# Fitting a nanobody to a DUF1801 domain-containing protein

The site on this DUF1801 domain-containing protein, from the Terrabacteria group, posed a mixed chemical problem. Aromatic rings and a methionine lay alongside basic side chains and exposed loop backbone, so a binder had to cover nonpolar surface without leaving polar groups unpartnered.

Target sequence: MTDQTGKQAVDAYIAAAPKEAQPLLRQLRKTIKAAAPEAEERMSYGMPHYAYKGRLVYFAVFKNHIGFYPAGYANKYPEVRRYLAGAGTLRFPLGEPLPVALIEKLVKTRVGENEAKAGSKDRSVRRSSIGRSGL

Starting nanobody sequence: DVQLVESGGGLVQAGGSLRLSCAASGFTSDEYIDYWGRQAPGKGREWVSGILSGTDMKYYADSVKGRFTISRDNAKNTLYLQMNNLKPEDTALYYCARLDLLKGFKMYWGQGTQVTVSS

Computed backbone of the complex, before any changes:
């Protein structure tokens, strides 16, 4: 998909979503932005996406849940296990409140990892790692 | 096991219409995004349209809005692209793709079907 102006594209995404999902999508968006204030908001793969020194998170709305990507950190945050689906998805049911505190922790953890990877790259001898980063 | 097979390409005069189909088989995931893309001779690949599973939310490139319609028949597991008011610049190899959101964003590709629009 060709990228659109990020904020406008995410506004349109949420407005097109099922009516009952829209408040939760707005809450999720707010939570991500608060946890990663320097992240750029974009549309990628037809989904809202947040980038900061690399990929942070994606989300998408489905009939009965919101998908949140990538999954991870179940050892560090055991509550993650409630929401795991497939190999890399968290599912947040539309019929219950978002786990805002957990989402903040997940986003902040990915921010820290991206910062660490960026710092490590700055200190190491360059090895032409240009290709795959950024997806 | 998984497969995406396009059909419906061909030669058509400018102003004409064509309907592409993409039959999907062997997929088990219910969280995915299906796409139509195209590649014109001597140009890079361009995503044309996409459709999210479940909610039927749809996306279109500006170059095709109002002329192309993506749709999906879940009973037949088939993706469609209705192309109306075709222009010579729509000439391209058209391919479908599926992004499997449950399998770590694994992308699957069809082989493509040629659309040629003559003036």
């Amino acid at each position: 998909m060709t990228d659109q102006t990020g904020k406008q594209a995410v506004d349109a995404y949420i407005a097109a979503a099922p009516k009952e999902a829209q408040p939760l999508l707005r809450q999720l968006r707010k939570t991500i932005k608060a946890a990663a204030p320097e992240a750029e908001e974009r549309m990628s793969y037809g989904m809202p996406h947040y980038a900061y020194k690399g990929r942070l998170v994606y989300f998408a709305v489905f009939k009965n849940h919101i998908g949140f990507y990538p999954a991870g950190y179940a050892n560090k945050y055991p509550e993650v296990r409630r929401y795991l689906a497939g190999a890399g998805t968290l599912r947040f049911p539309l019929g219950e409140p978002l786990p805002v505190a957990l989402i903040e922790k997940l986003v902040k953890t990915r921010v820290g990892e991206n910062e660490a990877k960026a710092g490590s790259k700055d200190r190491s001898v360059r090895r032409s790692s240009i290709g795959r980063s950024g997806l | 096991d998984v497969q995406l097979v396009e059909s419906g390409g061909g030669l058509v005069q400018a102003g004409g219409s064509l309907r592409l189909s993409c039959a999907a088989s062997g997929f088990t995931s219910d969280e995915y995004i299906d796409y139509w893309g195209r590649q014109a001779p001597g140009k890079g690949r361009e995503w044309v349209s996409g459709i999210l599973s479940g909610t039927d939310m749809k996306y279109y490139a500006d170059s095709v809005k109002g002329r192309f319609t993506i749709s999906r028949d879940n009973a037949k597991n088939t993706l469609y692209l209705q192309m109306n008011n075709l222009k010579p610049e729509d000439t391209a190899l058209y391919y479908c793709a599926r992004l499997d959101l449950l399998k770590g964003f694994k992308m699957y590709w069809g082989q493509g079907t040629q659309v040629t629009v003559s003036s």

Residues are numbered sequentially along each chain, not by an antibody scheme. All structures and binding effects were computed rather than measured. Each variant was made from, and compared with, the best design so far, called the incumbent.

## CDR2 and the target helix

With M57->W, predicted binding came out weaker than for the incumbent. Binder M57 in CDR2 had rested against target Y13 and A16 in a helix, A17 in the adjoining loop and V61 in a strand. Tryptophan kept only Y13 and A16, suggesting that its rigid ring followed this surface less well than a flexible chain.

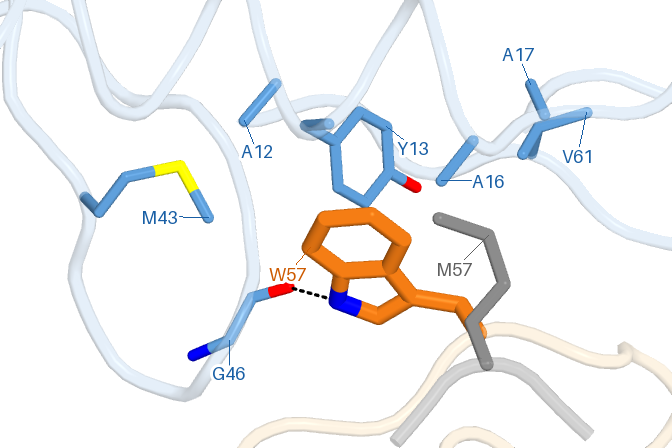
M57->W near target Y13, A16, A17 and V61, with the old side chain gray, the new one orange and target residues blue. These views use one predicted model apiece and draw its polar contacts as dashes; the text counts only contacts that most of the models share.

The substitution M57->R modified the same position, and predicted affinity held steady. Arginine lay against target Y13 and V61 and hydrogen-bonded to the Y13 backbone, while binder L102 gained contact with target A85. These gains may have offset the lost packing on A16 and A17. Methionine was retained.

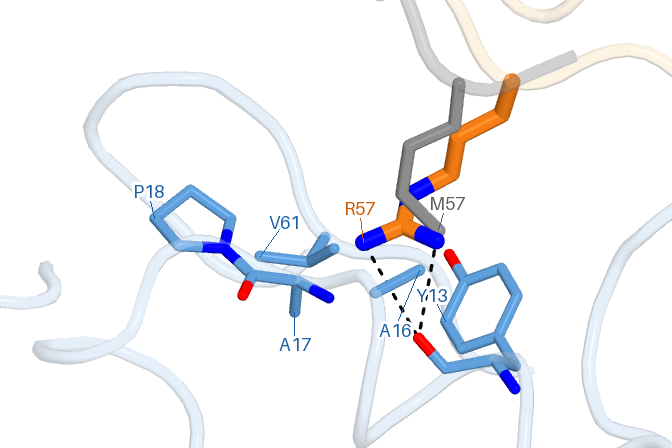
M57->R beside target Y13, A16, A17 and V61.

## CDR1 and its neighbors on the target strands and loops

Relative to the incumbent, I33->V was predicted to bind about the same. Binder I33 had leaned on target M47, whereas the shorter valine only grazed target Y45. That particular contact with M47 therefore seemed dispensable, but the substitution offered no gain and was not kept.

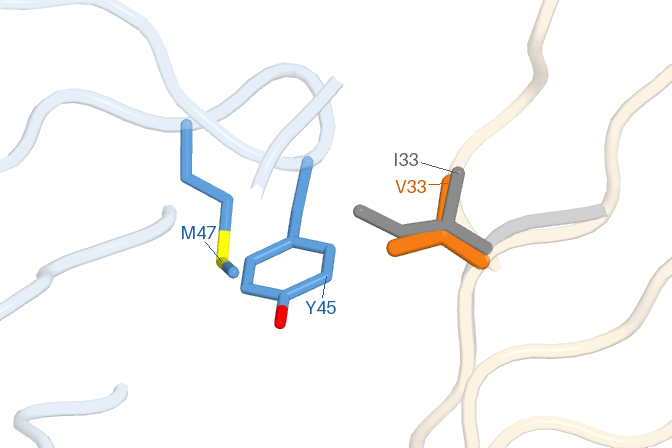
I33->V with target Y45 and M47.

The modeled complex suggested that E31->D tightened binding. Binder E31 had contacted target F62, hydrogen-bonded to H65 and Y69, and formed a salt bridge with R91. Aspartate, one methylene shorter, gave up the Y69 bond but kept the rest and added packing against H65. Elsewhere, binder D30 lost its salt bridge to target R91, and binder L102 reached target A85. The shorter chain plausibly held the same charge in place with less flexibility to lose on binding. This variant became the incumbent.

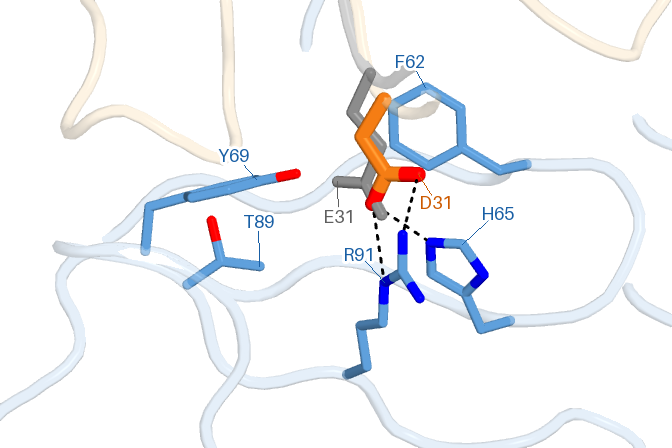
E31->D among target F62, H65, Y69 and R91.

Y35->I was classed as affinity-neutral in the predictions. Binder Y35 had packed against target Y45 and hydrogen-bonded to its backbone, while isoleucine hardly reached it. Binder W47 now contacted target Y45, possibly compensating, and binder D31 lost its packing on target H65. Tyrosine stayed.

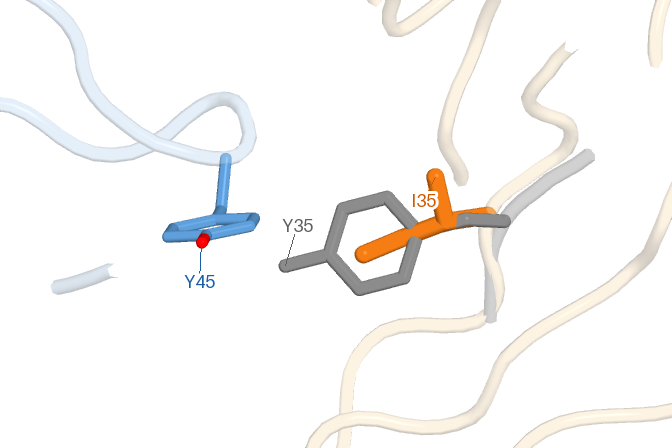
Y35->I next to target Y45.

The I33->E variant was expected to be far less able to bind. No reliable binding arrangement emerged, so its contacts could not be assigned. Since valine had been tolerated here, the likely difficulty was placing a charge beside nonpolar target M47, where a carboxylate would shed water without finding a partner.

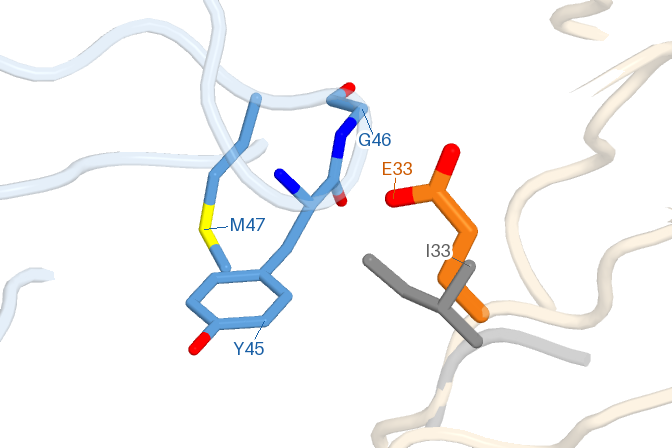
I33->E near target Y45, G46 and M47.

With D31->L/Y59->S, predicted binding came out far weaker than for the incumbent. Binder D31 had engaged target F62, H65 and R91, and binder Y59 in CDR2 had covered target G46. The variant could not be placed on the target with confidence. Leucine cannot form a salt bridge and serine offers little packing surface, but the loss could not be attributed to either substitution alone.

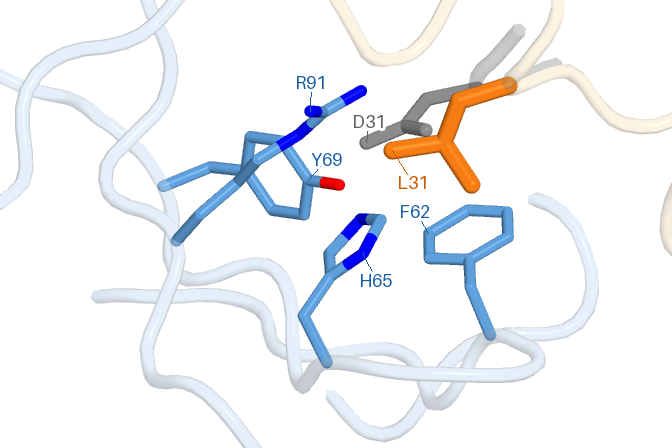
D31->L, with the variant laid onto the earlier design's pose, near target F62, H65, Y69 and R91.

## The helix-facing position of CDR2

M57->R was next applied to the incumbent carrying D31, and predicted affinity fell sharply. Arginine again kept target Y13 and V61 from methionine's contacts, but its hydrogen bond now went to the backbone of A16. This small difference did not readily explain so large a loss. A substitution that appeared neutral in one background could not be assumed neutral in another, and M57 remained.

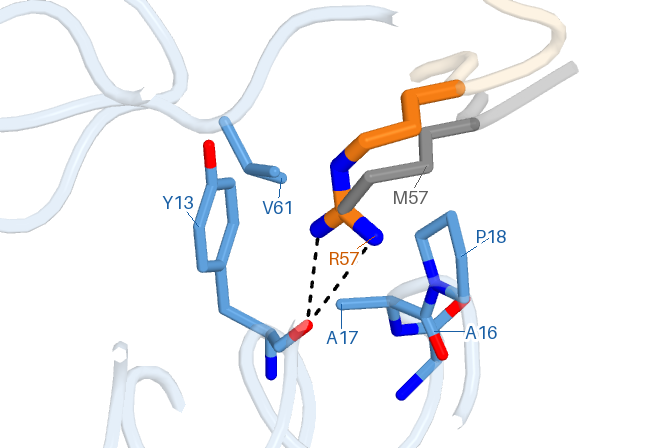
M57->R with target Y13, A16, A17 and V61.

## CDR1 at target H65 and R91

Relative to the incumbent, D31->N was predicted to bind far worse. The variant had no dependable docking geometry. Asparagine is nearly the size of aspartate and can still hydrogen-bond, but it lacks the charge that paired with target R91. Because glutamate and aspartate both supported a complex, whereas neither variant with an uncharged residue here did so reliably, negative charge appeared to be the requirement.

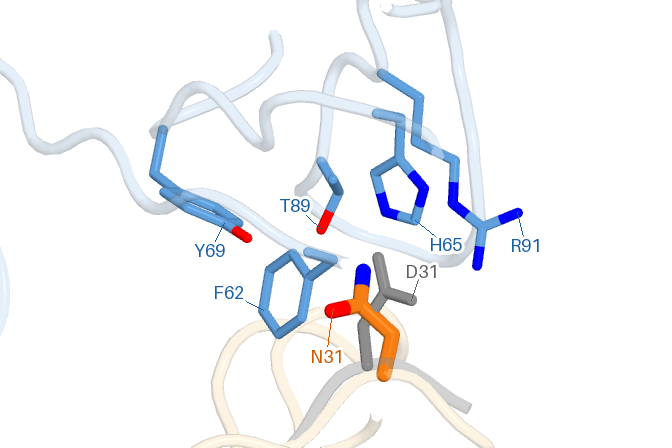
D31->N, with the variant laid onto the earlier design's pose, beside target F62, H65, Y69 and R91.

## The loops around target M47, F62 and K63

The modeled complex indicated that G54->D/F105->M tightened binding. In CDR2, binder G54 had only brushed target K63, whereas aspartate packed against F62 and K63 and hydrogen-bonded to the K63 backbone. In CDR3, binder F105 had contacted target Y45, M47, Y58 and Y69, and methionine kept all but Y69. Binder D31 also lost its packing on target H65. The new CDR2 contacts offered a plausible explanation, but neither substitution was tested alone. Both passed into the new incumbent.

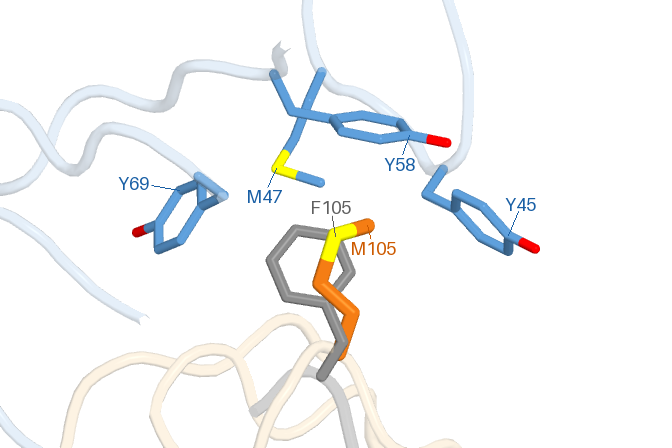
F105->M among target Y45, M47, Y58 and Y69.

S53->G was classed as strongly affinity-enhancing in the predictions. Both serine and glycine made only glancing contact with target F62, although nearby binder T55 gained packing against target K63. Direct contacts thus explained little. Glycine permits backbone angles that other residues disfavor, so it may have let CDR2 settle more comfortably against the target. The variant became the incumbent.

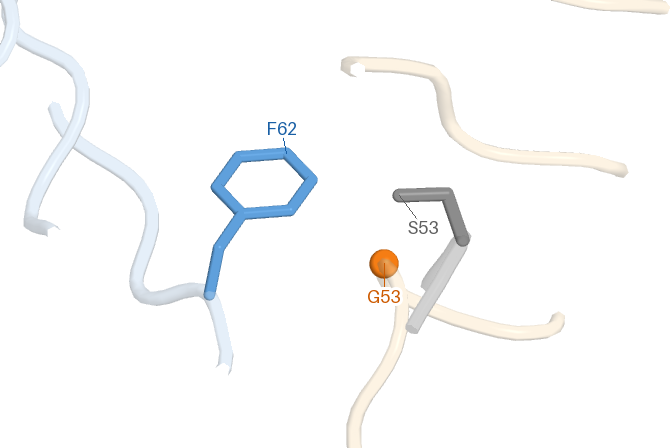
S53->G beside target F62.

The Y32->R variant was expected to be just as able to bind as the incumbent. Neither side chain at this CDR1 position did more than skim target F62, which probably explained the tolerance of such different chemistry. Contacts of binder L52 with target G46 and of binder M105 with target M47 disappeared without evident cost. The incumbent was unchanged.

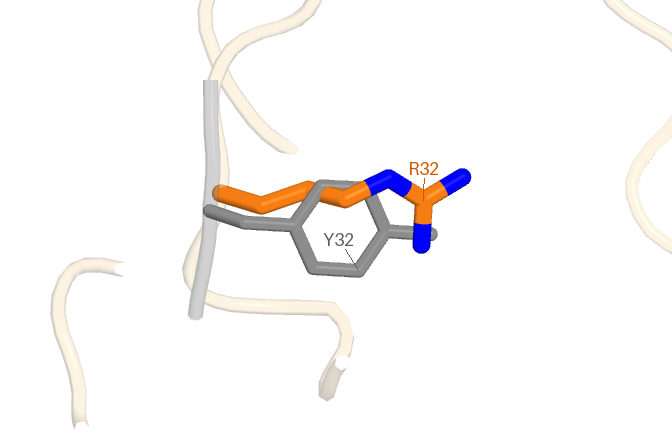
Y32->R, with no target residue close enough to be drawn.

With I33->L, predicted binding came out about equal to the incumbent's. Leucine rested on target M47 as isoleucine had. Together with the valine and glutamate variants, this suggested that nonpolar character mattered more here than exact shape. Isoleucine was kept.

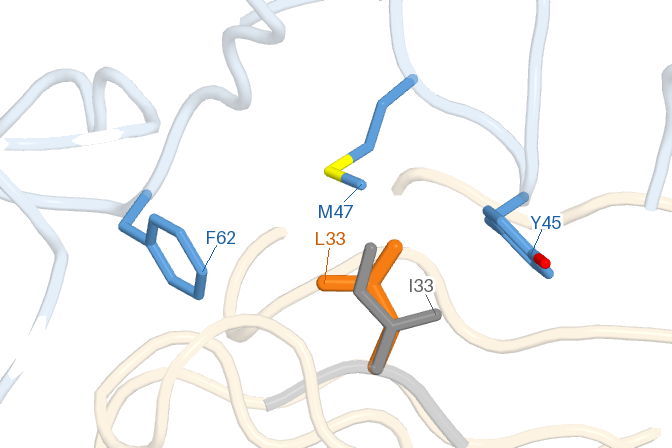
I33->L with target Y45, M47 and F62.

The substitution L52->V shortened a CDR2 side chain, and predicted affinity fell steeply. Binder L52 had lain against target G46, while valine made only marginal contact with target V61, and binder T55 lost its hold on target P18. The G46 contact had vanished harmlessly in the Y32->R variant, so its loss alone was an unlikely cause. Valine, which branches next to the backbone, may instead have disturbed the seating of the loop.

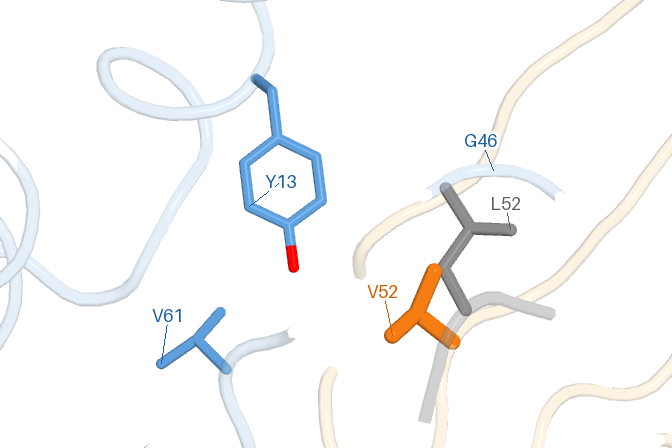
L52->V near target Y13, G46 and V61.

Relative to the incumbent, D54->E was predicted to bind far worse. Aspartate had packed against target F62 and K63 and bonded to the K63 backbone. Glutamate formed no consistent target contact, and binder T55 also lost K63. Since the charge was unchanged, the extra methylene probably spoiled a close geometric fit.

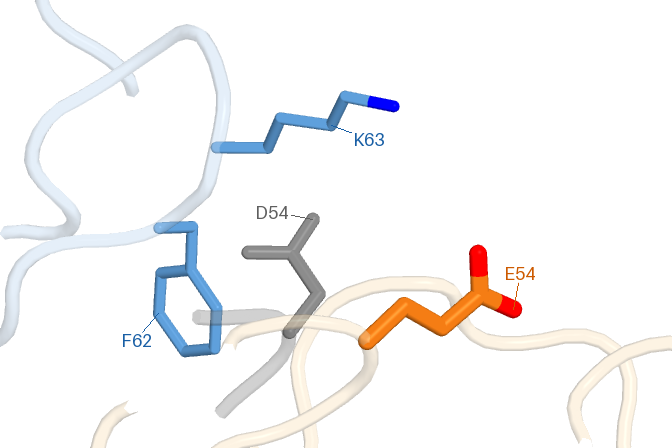
D54->E beside target F62 and K63.

## The assembled interface

The best design carried E31->D/S53->G/G54->D/F105->M. It was predicted to bind far better than the starting nanobody, and its interface was modeled with confidence.

Final sequence: DVQLVESGGGLVQAGGSLRLSCAASGFTSDDYIDYWGRQAPGKGREWVSGILGDTDMKYYADSVKGRFTISRDNAKNTLYLQMNNLKPEDTALYYCARLDLLKGMKMYWGQGTQVTVSS

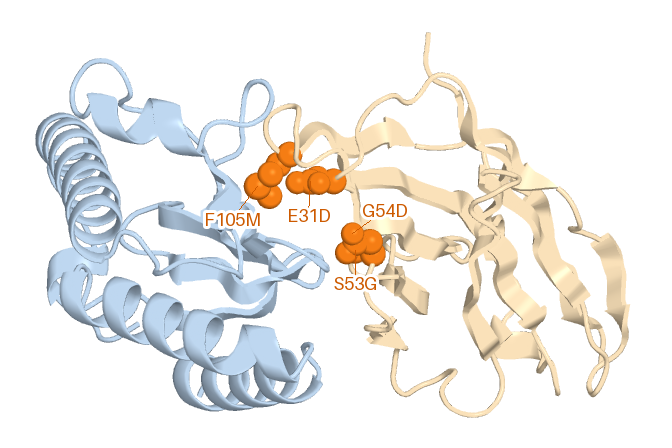
The whole final complex, with the target pale blue, the binder pale orange and side chains that differ from the start as orange spheres.

The predictions favored a negative charge at binder position 31, preferably aspartate, facing target H65 and R91. In CDR2 they favored leucine at 52, glycine at 53 and aspartate at 54, with D54 and T55 lying against target F62 and K63, and a flexible methionine at 57 against the target helix.

Nonpolar side chains supplied much of the remaining interface. An aliphatic residue suited binder position 33 near target M47, and binder M105, introduced only together with D54, contacted target M47, Y58 and Y69 in the final model. Binder Y35, L99 and M107 covered target Y45. Binder L101 and L102, which were never varied, added packing and used their backbones to hydrogen-bond with target T89 and A87, respectively.

The predictions disfavored removing the charge at binder position 31, placing glutamate at 33, shortening 52 to valine, lengthening 54 to glutamate, and replacing M57 with tryptophan or, once D31 was present, arginine.